Minibinder variants against a Hyphomicrobiales GAF domain

The target is a GAF domain-containing protein from Hyphomicrobiales. The site of interest combines strands carrying hydrophobic and polar side chains with the loops and helices around them.

Target sequence: MTTSVNDYWDEFMAAVAEPDQPRRAFEVLQRITEETVGTKLFTAMTYDSLAGLARRTYSGNETAYPTGGFKPMSLGIWSETVIEKQQPYISNTIEQIAEVFTDWPLIQSLGCESGCNIPVVVAGAVVGTLNLLDVKGHYTPERMAIAMQLRPFAAIAFMAADKAAARDAAAA

Starting binder, a helical design of 70 residues: MTYRERFLEILRDAFREQGFSDEDIDRWLEEAPLFREEVAEALEVIDRTETEEEFEEAYERALAELVGLV

Predicted complex (target, then binder):
Amino acid sequence: MTTSVNDYWDEFMAAVAEPDQPRRAFEVLQRITEETVGTKLFTAMTYDSLAGLARRTYSGNETAYPTGGFKPMSLGIWSETVIEKQQPYISNTIEQIAEVFTDWPLIQSLGCESGCNIPVVVAGAVVGTLNLLDVKGHYTPERMAIAMQLRPFAAIAFMAADKAAARDAAAA
Amino acid sequence: MTYRERFLEILRDAFREQGFSDEDIDRWLEEAPLFREEVAEALEVIDRTETEEEFEEAYERALAELVGLV
Repeated sequence: MTTSVNDYWDEFMAAVAEPDQPRRAFEVLQRITEETVGTKLFTAMTYDSLAGLARRTYSGNETAYPTGGFKPMSLGIWSETVIEKQQPYISNTIEQIAEVFTDWPLIQSLGCESGCNIPVVVAGAVVGTLNLLDVKGHYTPERMAIAMQLRPFAAIAFMAADKAAARDAAAA
Repeated sequence: MTYRERFLEILRDAFREQGFSDEDIDRWLEEAPLFREEVAEALEVIDRTETEEEFEEAYERALAELVGLV
């Protein structure tokens, strides 16, 4: 009938075991997301709440949304929802996106008019978000229930990214 | 007004929409060394643009890198 996210654990953990992180874990997670929820654009942002910084750690579209360096964490209603309350932020129209996302013209140019930002919480803090964007009205309550099941995969992917970064820093 | 000056106004407006006060924006643009490096890289790209179309493409990419939530 429909594919469950839980059907992917063996494949996902095989990717997590590979040395090339964060790429391998998030590539598989992107595909899981595309197959179970649907997403035209998939990205992952790392948050360092103590430093007040964020960074895009993975992008399904490097041309439009490249991975990059650290930037200040946003403030206001988005961060109150996602970082402080640790709840997903859902936008179902381009008008709702435009209220919060200053890059809304780029989002729309990719064919996207809805999106969600899913906080991934580890040890009491948001360590990152999964960011899924698609056509208008795509992230219904039913799809969001499935998308929230991605959080365990994402937590592992973010921790694998941290492990790989520490390994690379020690070898430098 | 130069493209660099226009971009900096666009960037400040984007941060205001993200909830930053003008004091916070000044602090981030003037005092945060890692972020200042990212802004400087974006400004170098902006400085090389010569047409309105090139400028618009450059600043949209820069905003996605410097301010985007996705």

All structures and effects on binding here are computed predictions, not measurements. Each step mutates the best design so far, called the template, and is compared with it. Target residues are always identified as such, and all others are the binder's.

1. E57K, in helix 4, leaves predicted binding essentially unchanged. Neither version can be placed reliably on the target, so there are no contacts through which to interpret this charge reversal. The starting design remains the template.

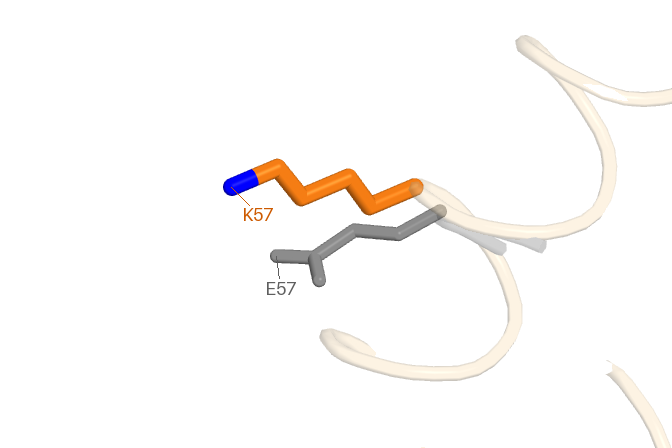
E57K, with the old side chain in gray and the new in orange; target residues are blue in close-ups, but none is near enough to appear here. Each close-up shows one of several predicted models, with close polar atoms joined by dashes; a bond that most other predictions lack is treated as absent in the text.

2. With E60I in helix 4 and V70I at the C-terminus, predicted binding is stronger. The binder now takes up a defined position. Ile60 rests on the target's helical Pro105 and Leu106, while Ile70 sits among target Tyr65, Phe101, Ile107, Asn131 and Leu133, its backbone hydrogen-bonded to target Arg56. Both surfaces are mostly nonpolar and plausibly suit isoleucine, though this step cannot separate the mutations. Both enter the template.

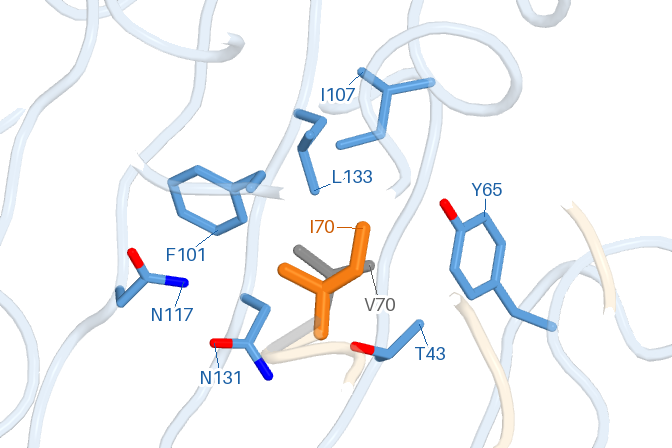
V70I among target residues including Tyr65, Phe101, Ile107, Asn131 and Leu133.

3. A64K, in helix 4, is predicted to be strongly deleterious. Ala64 lies against target Tyr65 and Asp103, with backbone hydrogen bonds to target Arg56 and Lys71, whereas the lysine variant has no reliable placement. The helix probably approaches too closely here to accommodate a long side chain. Alanine stays.

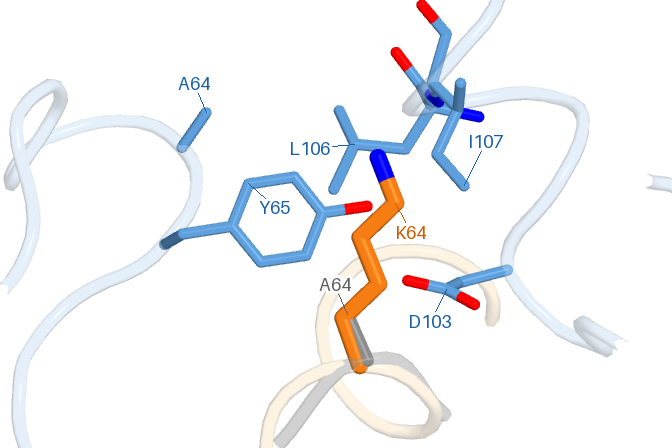
A64K laid onto the earlier design's pose, with target Ala64, Tyr65, Asp103, Leu106 and Ile107.

4. E37R in helix 3 and T51S in a loop are together predicted to be neutral. Neither position touches the target consistently before or after, which may explain why even a charge reversal makes little difference. Neither mutation is kept.

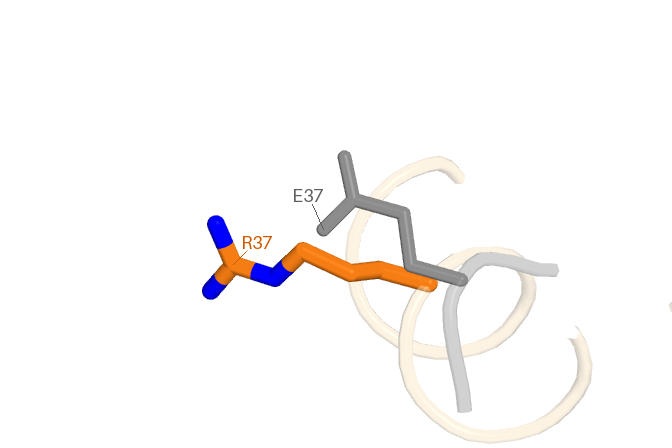
E37R, with no target residue close enough to be drawn.

5. After E17K, in helix 1, predicted binding is much stronger. Glu17 only grazes target Thr102 and Lys17 has no steady partner, so direct contacts do not explain the gain. Elsewhere, Glu65 gains a salt bridge with target Arg56, and Gln18 stops packing against target Ser74. One possibility is that removing a negative charge eases repulsion from the target's Glu99 and Asp103. Lys17 joins the template.

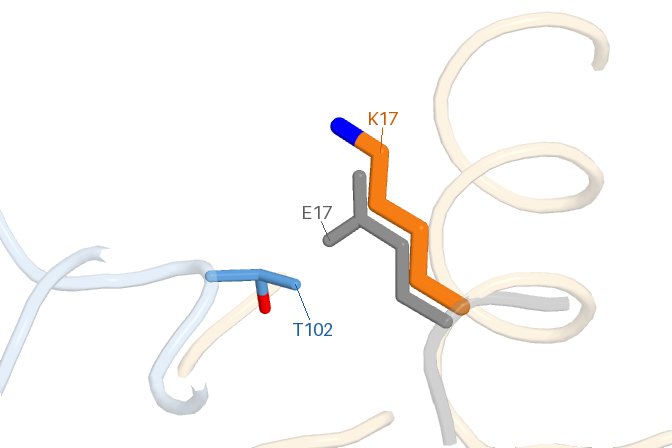
E17K beside target Thr102.

6. Combining Q18W in helix 1 with I60V makes predicted binding much weaker. Trp18 lies against target Met73 and Ser74 but lacks the backbone-to-backbone hydrogen bond that Gln18 makes with target Leu75. Phe20 also leaves target Pro72, although Lys17 gains a hydrogen bond to the backbone of target Glu99. Val60 keeps the partners of Ile60. The bulky indole may displace the binder along this target loop, but a cost from the smaller valine cannot be excluded. Both are dropped.

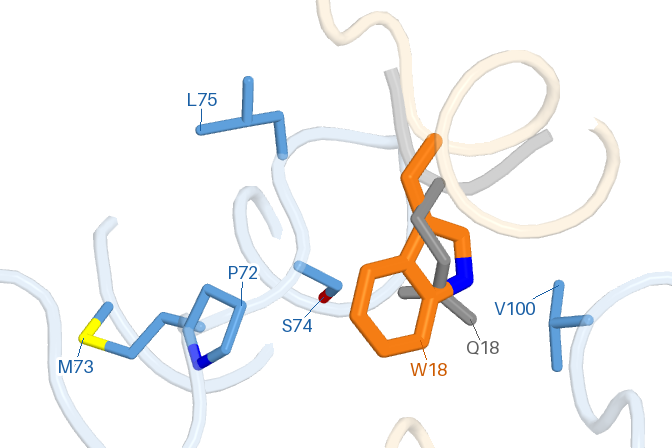
Q18W with target Pro72, Met73, Ser74, Leu75 and Val100.

7. The reversion I70V leaves predicted binding about the same. Valine retains the backbone bond to target Arg56 and the packing against target Tyr65 and Leu133, trading target Ile107 and Asn131 for Phe101. Leu69 adds a backbone hydrogen bond to target Asn117. The pocket seems to accept either branched residue, hinting that E60I mattered more in step 2, though the background has since changed. The template keeps Ile70.

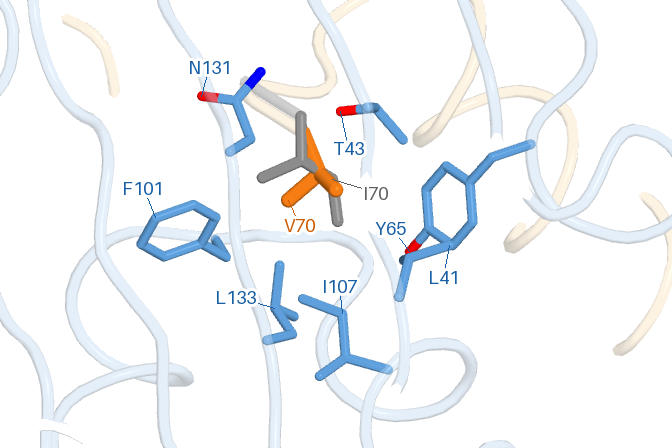
I70V with target residues including Tyr65, Phe101, Ile107, Asn131 and Leu133.

8. With E65L in helix 4 and L69F in the C-terminal tail, predicted binding is reduced. Leu65 keeps the backbone bond to target Lys71 but loses the salt bridge to target Arg56 and the contact with target Pro66. Phe69 meets target Trp78 and Phe101, as leucine does, and also reaches target Ser74. Lost packing at 65 or an awkward ring at 69 could be responsible, and neither mutation is retained.

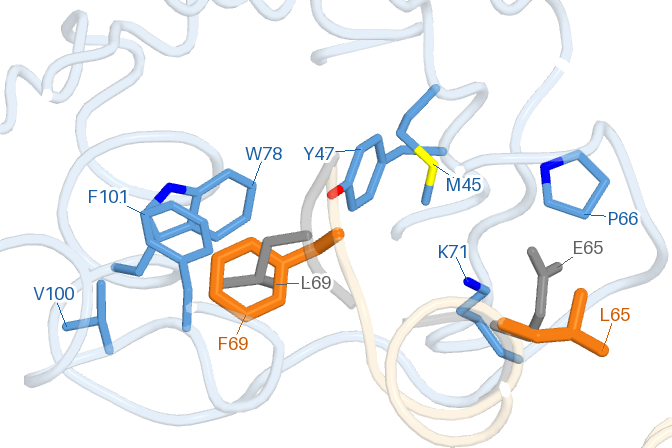
L69F and E65L with target residues including Pro66, Lys71, Trp78 and Phe101.

9. A64W and E65W, neighbors in helix 4, greatly reduce predicted binding. Trp64 reaches target Asp103, Pro105 and Leu106 and bonds to the backbone of target Thr102, but gives up alanine's backbone bonds to target Arg56 and Lys71. Trp65 spreads along target Pro66 to Gly69 without the salt bridge. Despite some new contacts elsewhere, Ile60 loses its hydrophobic patch and Ala14 leaves target Thr102. Crowding at 64 would agree with step 3, although the mutations are not separated. The template stands.

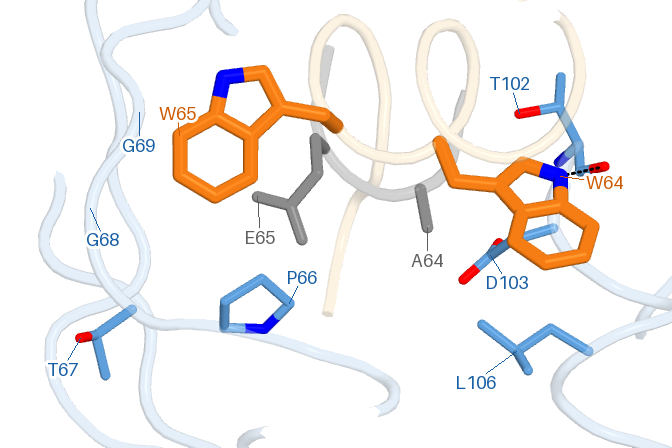
E65W and A64W with target Pro66 to Gly69, Thr102, Asp103 and Leu106.

10. I60M is predicted to be deleterious. Methionine still covers target Pro105 and Leu106 and extends to target Asp103, which Ala64 no longer touches. Hydrophobicity alone appears insufficient, perhaps because the longer, more flexible chain intrudes on the packing of the next helical turn. Ile60 stays.

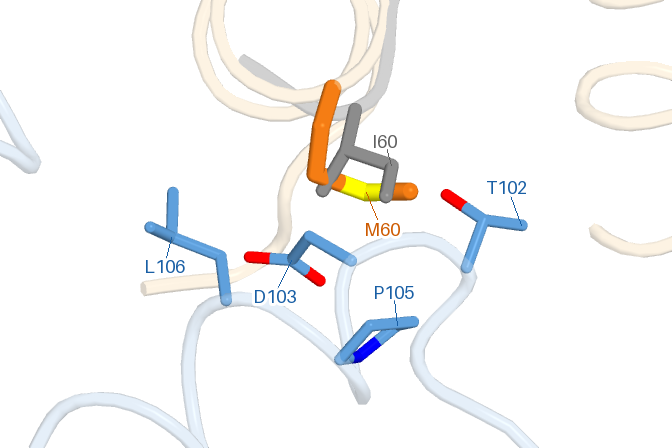
I60M with target Thr102, Asp103, Pro105 and Leu106.

11. F20Q, in the loop after helix 1, gives much weaker predicted binding. Phe20 lies against target Pro72 and Leu75. Glutamine keeps only the latter contact and adds a hydrogen bond to the backbone of target Met73. Farther away, Ala64 loses its bond to target Lys71 and Glu65 its salt bridge. An amide seems a poor substitute for a ring on this nonpolar surface, and Phe20 is retained.

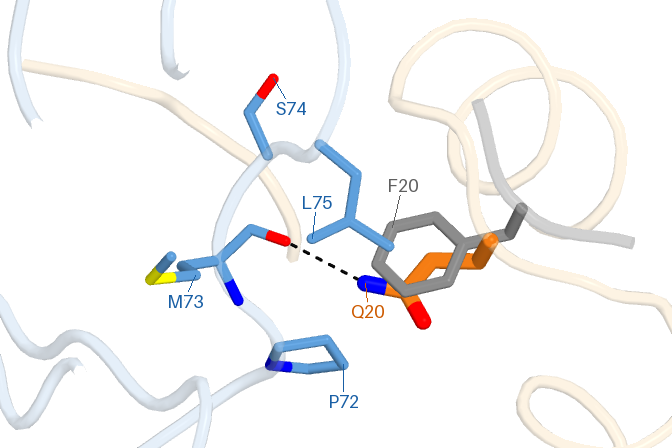
F20Q with target Pro72, Met73, Ser74 and Leu75.

12. G19L, in the same binder loop, weakens predicted binding. Glycine just brushes target Leu75, while leucine contacts target Gly76. Gln18 gains packing against target Ser74, and the Glu65 salt bridge disappears. Glycine often permits a turn at the end of a helix that other residues adopt poorly, which could outweigh the added contact. Gly19 remains.

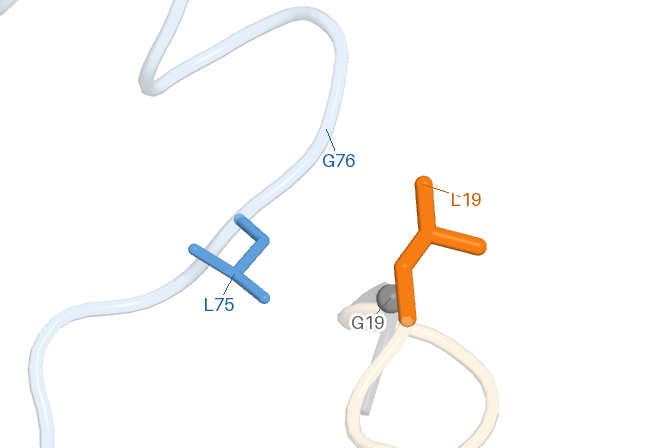
G19L beside target Leu75 and Gly76.

13. For F35Y, in helix 3, predicted binding is essentially unchanged. Either ring rests against target Lys71 and Pro72, suggesting that the extra hydroxyl is tolerated but contributes little. The template keeps Phe35.

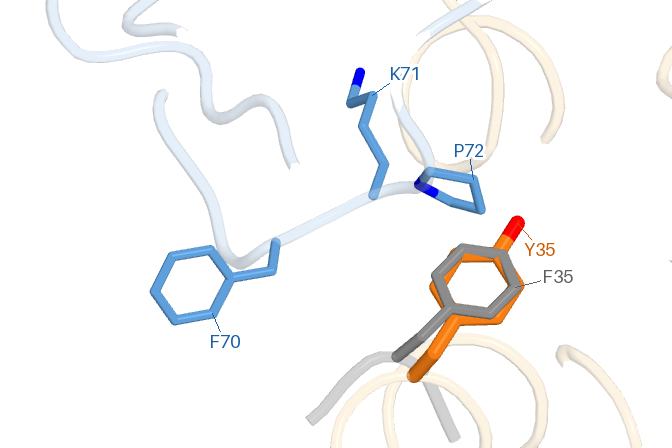
F35Y with target Phe70, Lys71 and Pro72.

14. W28L in helix 2, paired with L66Y in helix 4, is predicted to be highly deleterious. Trp28 spans target Leu53 and Pro72, but leucine reaches only the proline. Position 66 makes marginal contact in either form. Phe35 and Ala64 lose their interactions with target Lys71, and the Glu65 salt bridge goes too. Losing the broad indole may loosen the interface, or Tyr66 may disturb the binder's own packing. Both are discarded.

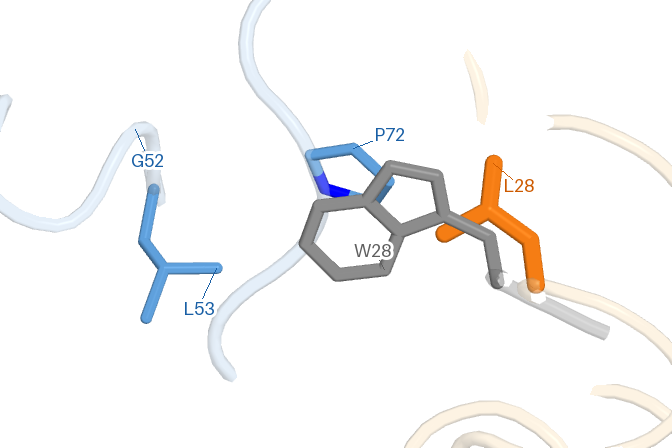
W28L with target Gly52, Leu53 and Pro72.

15. With Q18K and E65F, predicted binding is far weaker. Lys18 preserves the backbone bond with target Leu75 and touches target Ser74. Phe65 lacks the salt bridge but covers target Pro66, Gly68 and Gly69. The binder's Ala64 and Gly68 both lose backbone hydrogen bonds to target Lys71, a plausible cost that cannot be assigned to either mutation. Neither is carried forward.

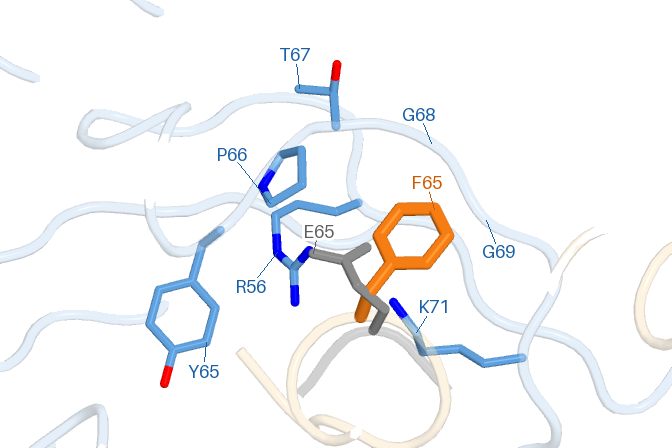
E65F with target Arg56, Tyr65 to Gly69, and Lys71.

16. E65Y alone is predicted to be neutral. Tyrosine gives up the salt bridge to target Arg56 but keeps the contacts with target Pro66 and Lys71. It also touches target Gly68 and hydrogen-bonds to the backbone of target Gly69. The salt bridge thus looks replaceable, so its loss is an incomplete explanation for the earlier declines. Glu65 stays in the template.

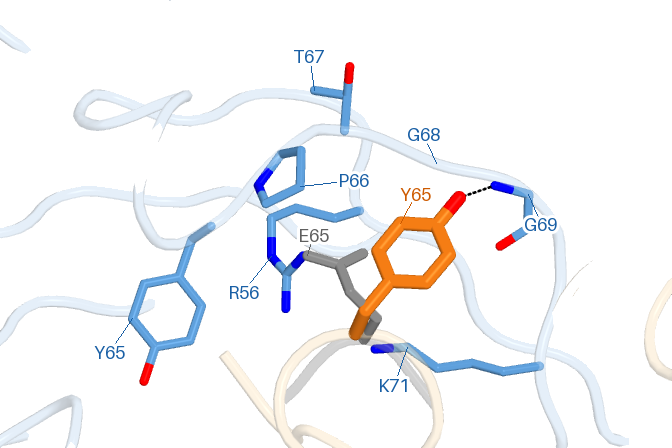
E65Y with target residues including Arg56, Pro66, Gly68, Gly69 and Lys71.

17. L63Y, in helix 4, sharply reduces predicted binding. Leu63 only skims target Thr102, yet the tyrosine variant cannot be placed with confidence. So slight a contact does not explain the result, though the larger polar ring might crowd the interface or the binder's core. Leucine is kept.

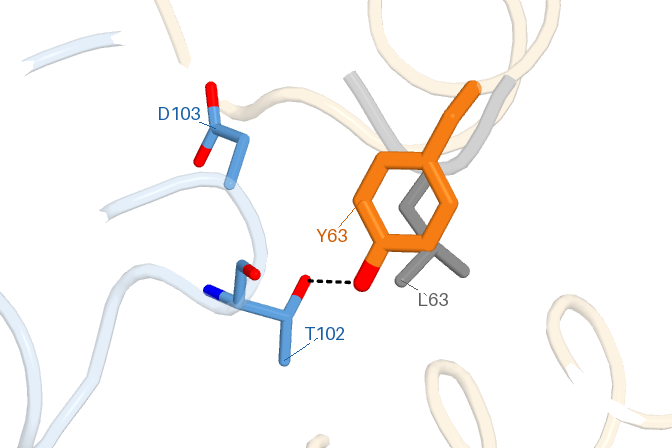
L63Y with target Thr102 and Asp103.

18. With F15M and K17I, both in helix 1, predicted binding is improved. Ile17 settles against target Val100 and Thr102, where lysine has no lasting contact, while Met15 touches target Pro72 more lightly than phenylalanine does. Leu63 now packs against target Thr102, and the backbones of Gln18 and Leu69 gain hydrogen bonds to target Ser74 and Asn117, respectively. New nonpolar packing at 17 is a reasonable explanation, but neither mutation is tested alone. Both are kept.

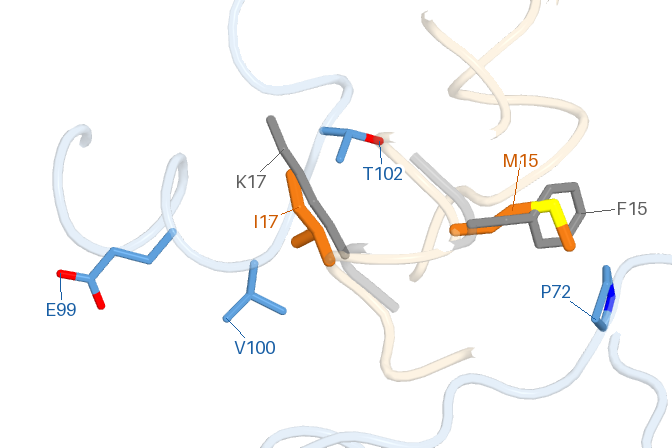
K17I and F15M with target Pro72, Glu99, Val100 and Thr102.

The best design overall comes from step 18. It differs from the start by F15M, E17I, E60I and V70I, and has much stronger predicted binding and a confidently modelled interface.

Final sequence: MTYRERFLEILRDAMRIQGFSDEDIDRWLEEAPLFREEVAEALEVIDRTETEEEFEEAYIRALAELVGLI

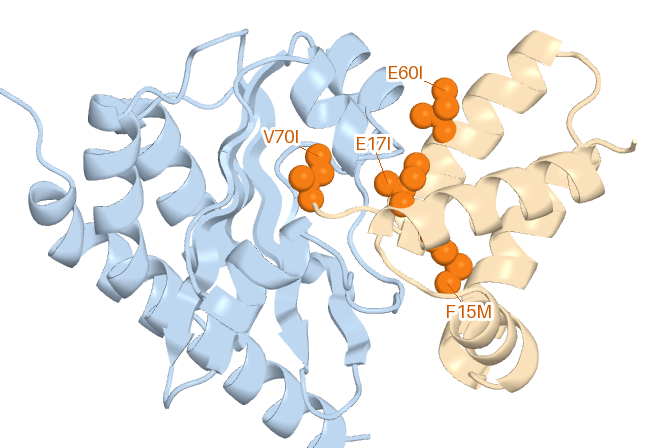
The whole final complex, with the target in pale blue, the binder in pale orange and the side chains that differ from the start as orange spheres.

For this target, the predictions favor a close approach by helix 4 and the tail, with backbone hydrogen bonds to target Arg56, Lys71 and Asn117. That means a small Ala64, isoleucine at 60 over target Pro105 and Leu106, Leu69 against target Trp78 and Phe101, and isoleucine or valine at 70. Position 65 accepts glutamate or tyrosine. Around target Pro72, they favor aromatic side chains: Phe20, Trp28, and phenylalanine or tyrosine at 35. In and just after helix 1, the preferred arrangement is Ile17 (tested with Met15) against target Val100 and Thr102, Gln18 pairing its backbone with the target loop, and Gly19 in the turn.

The predictions argue against glutamate at 17, leucine at 19, glutamine at 20, methionine at 60, tyrosine at 63 and large residues at 64. Replacing Gln18, Trp28, Leu66 or Leu69 also looks risky, though that evidence comes only from paired mutations. Extra side-chain contact is generally not favored when it comes at the expense of the backbone hydrogen bonds.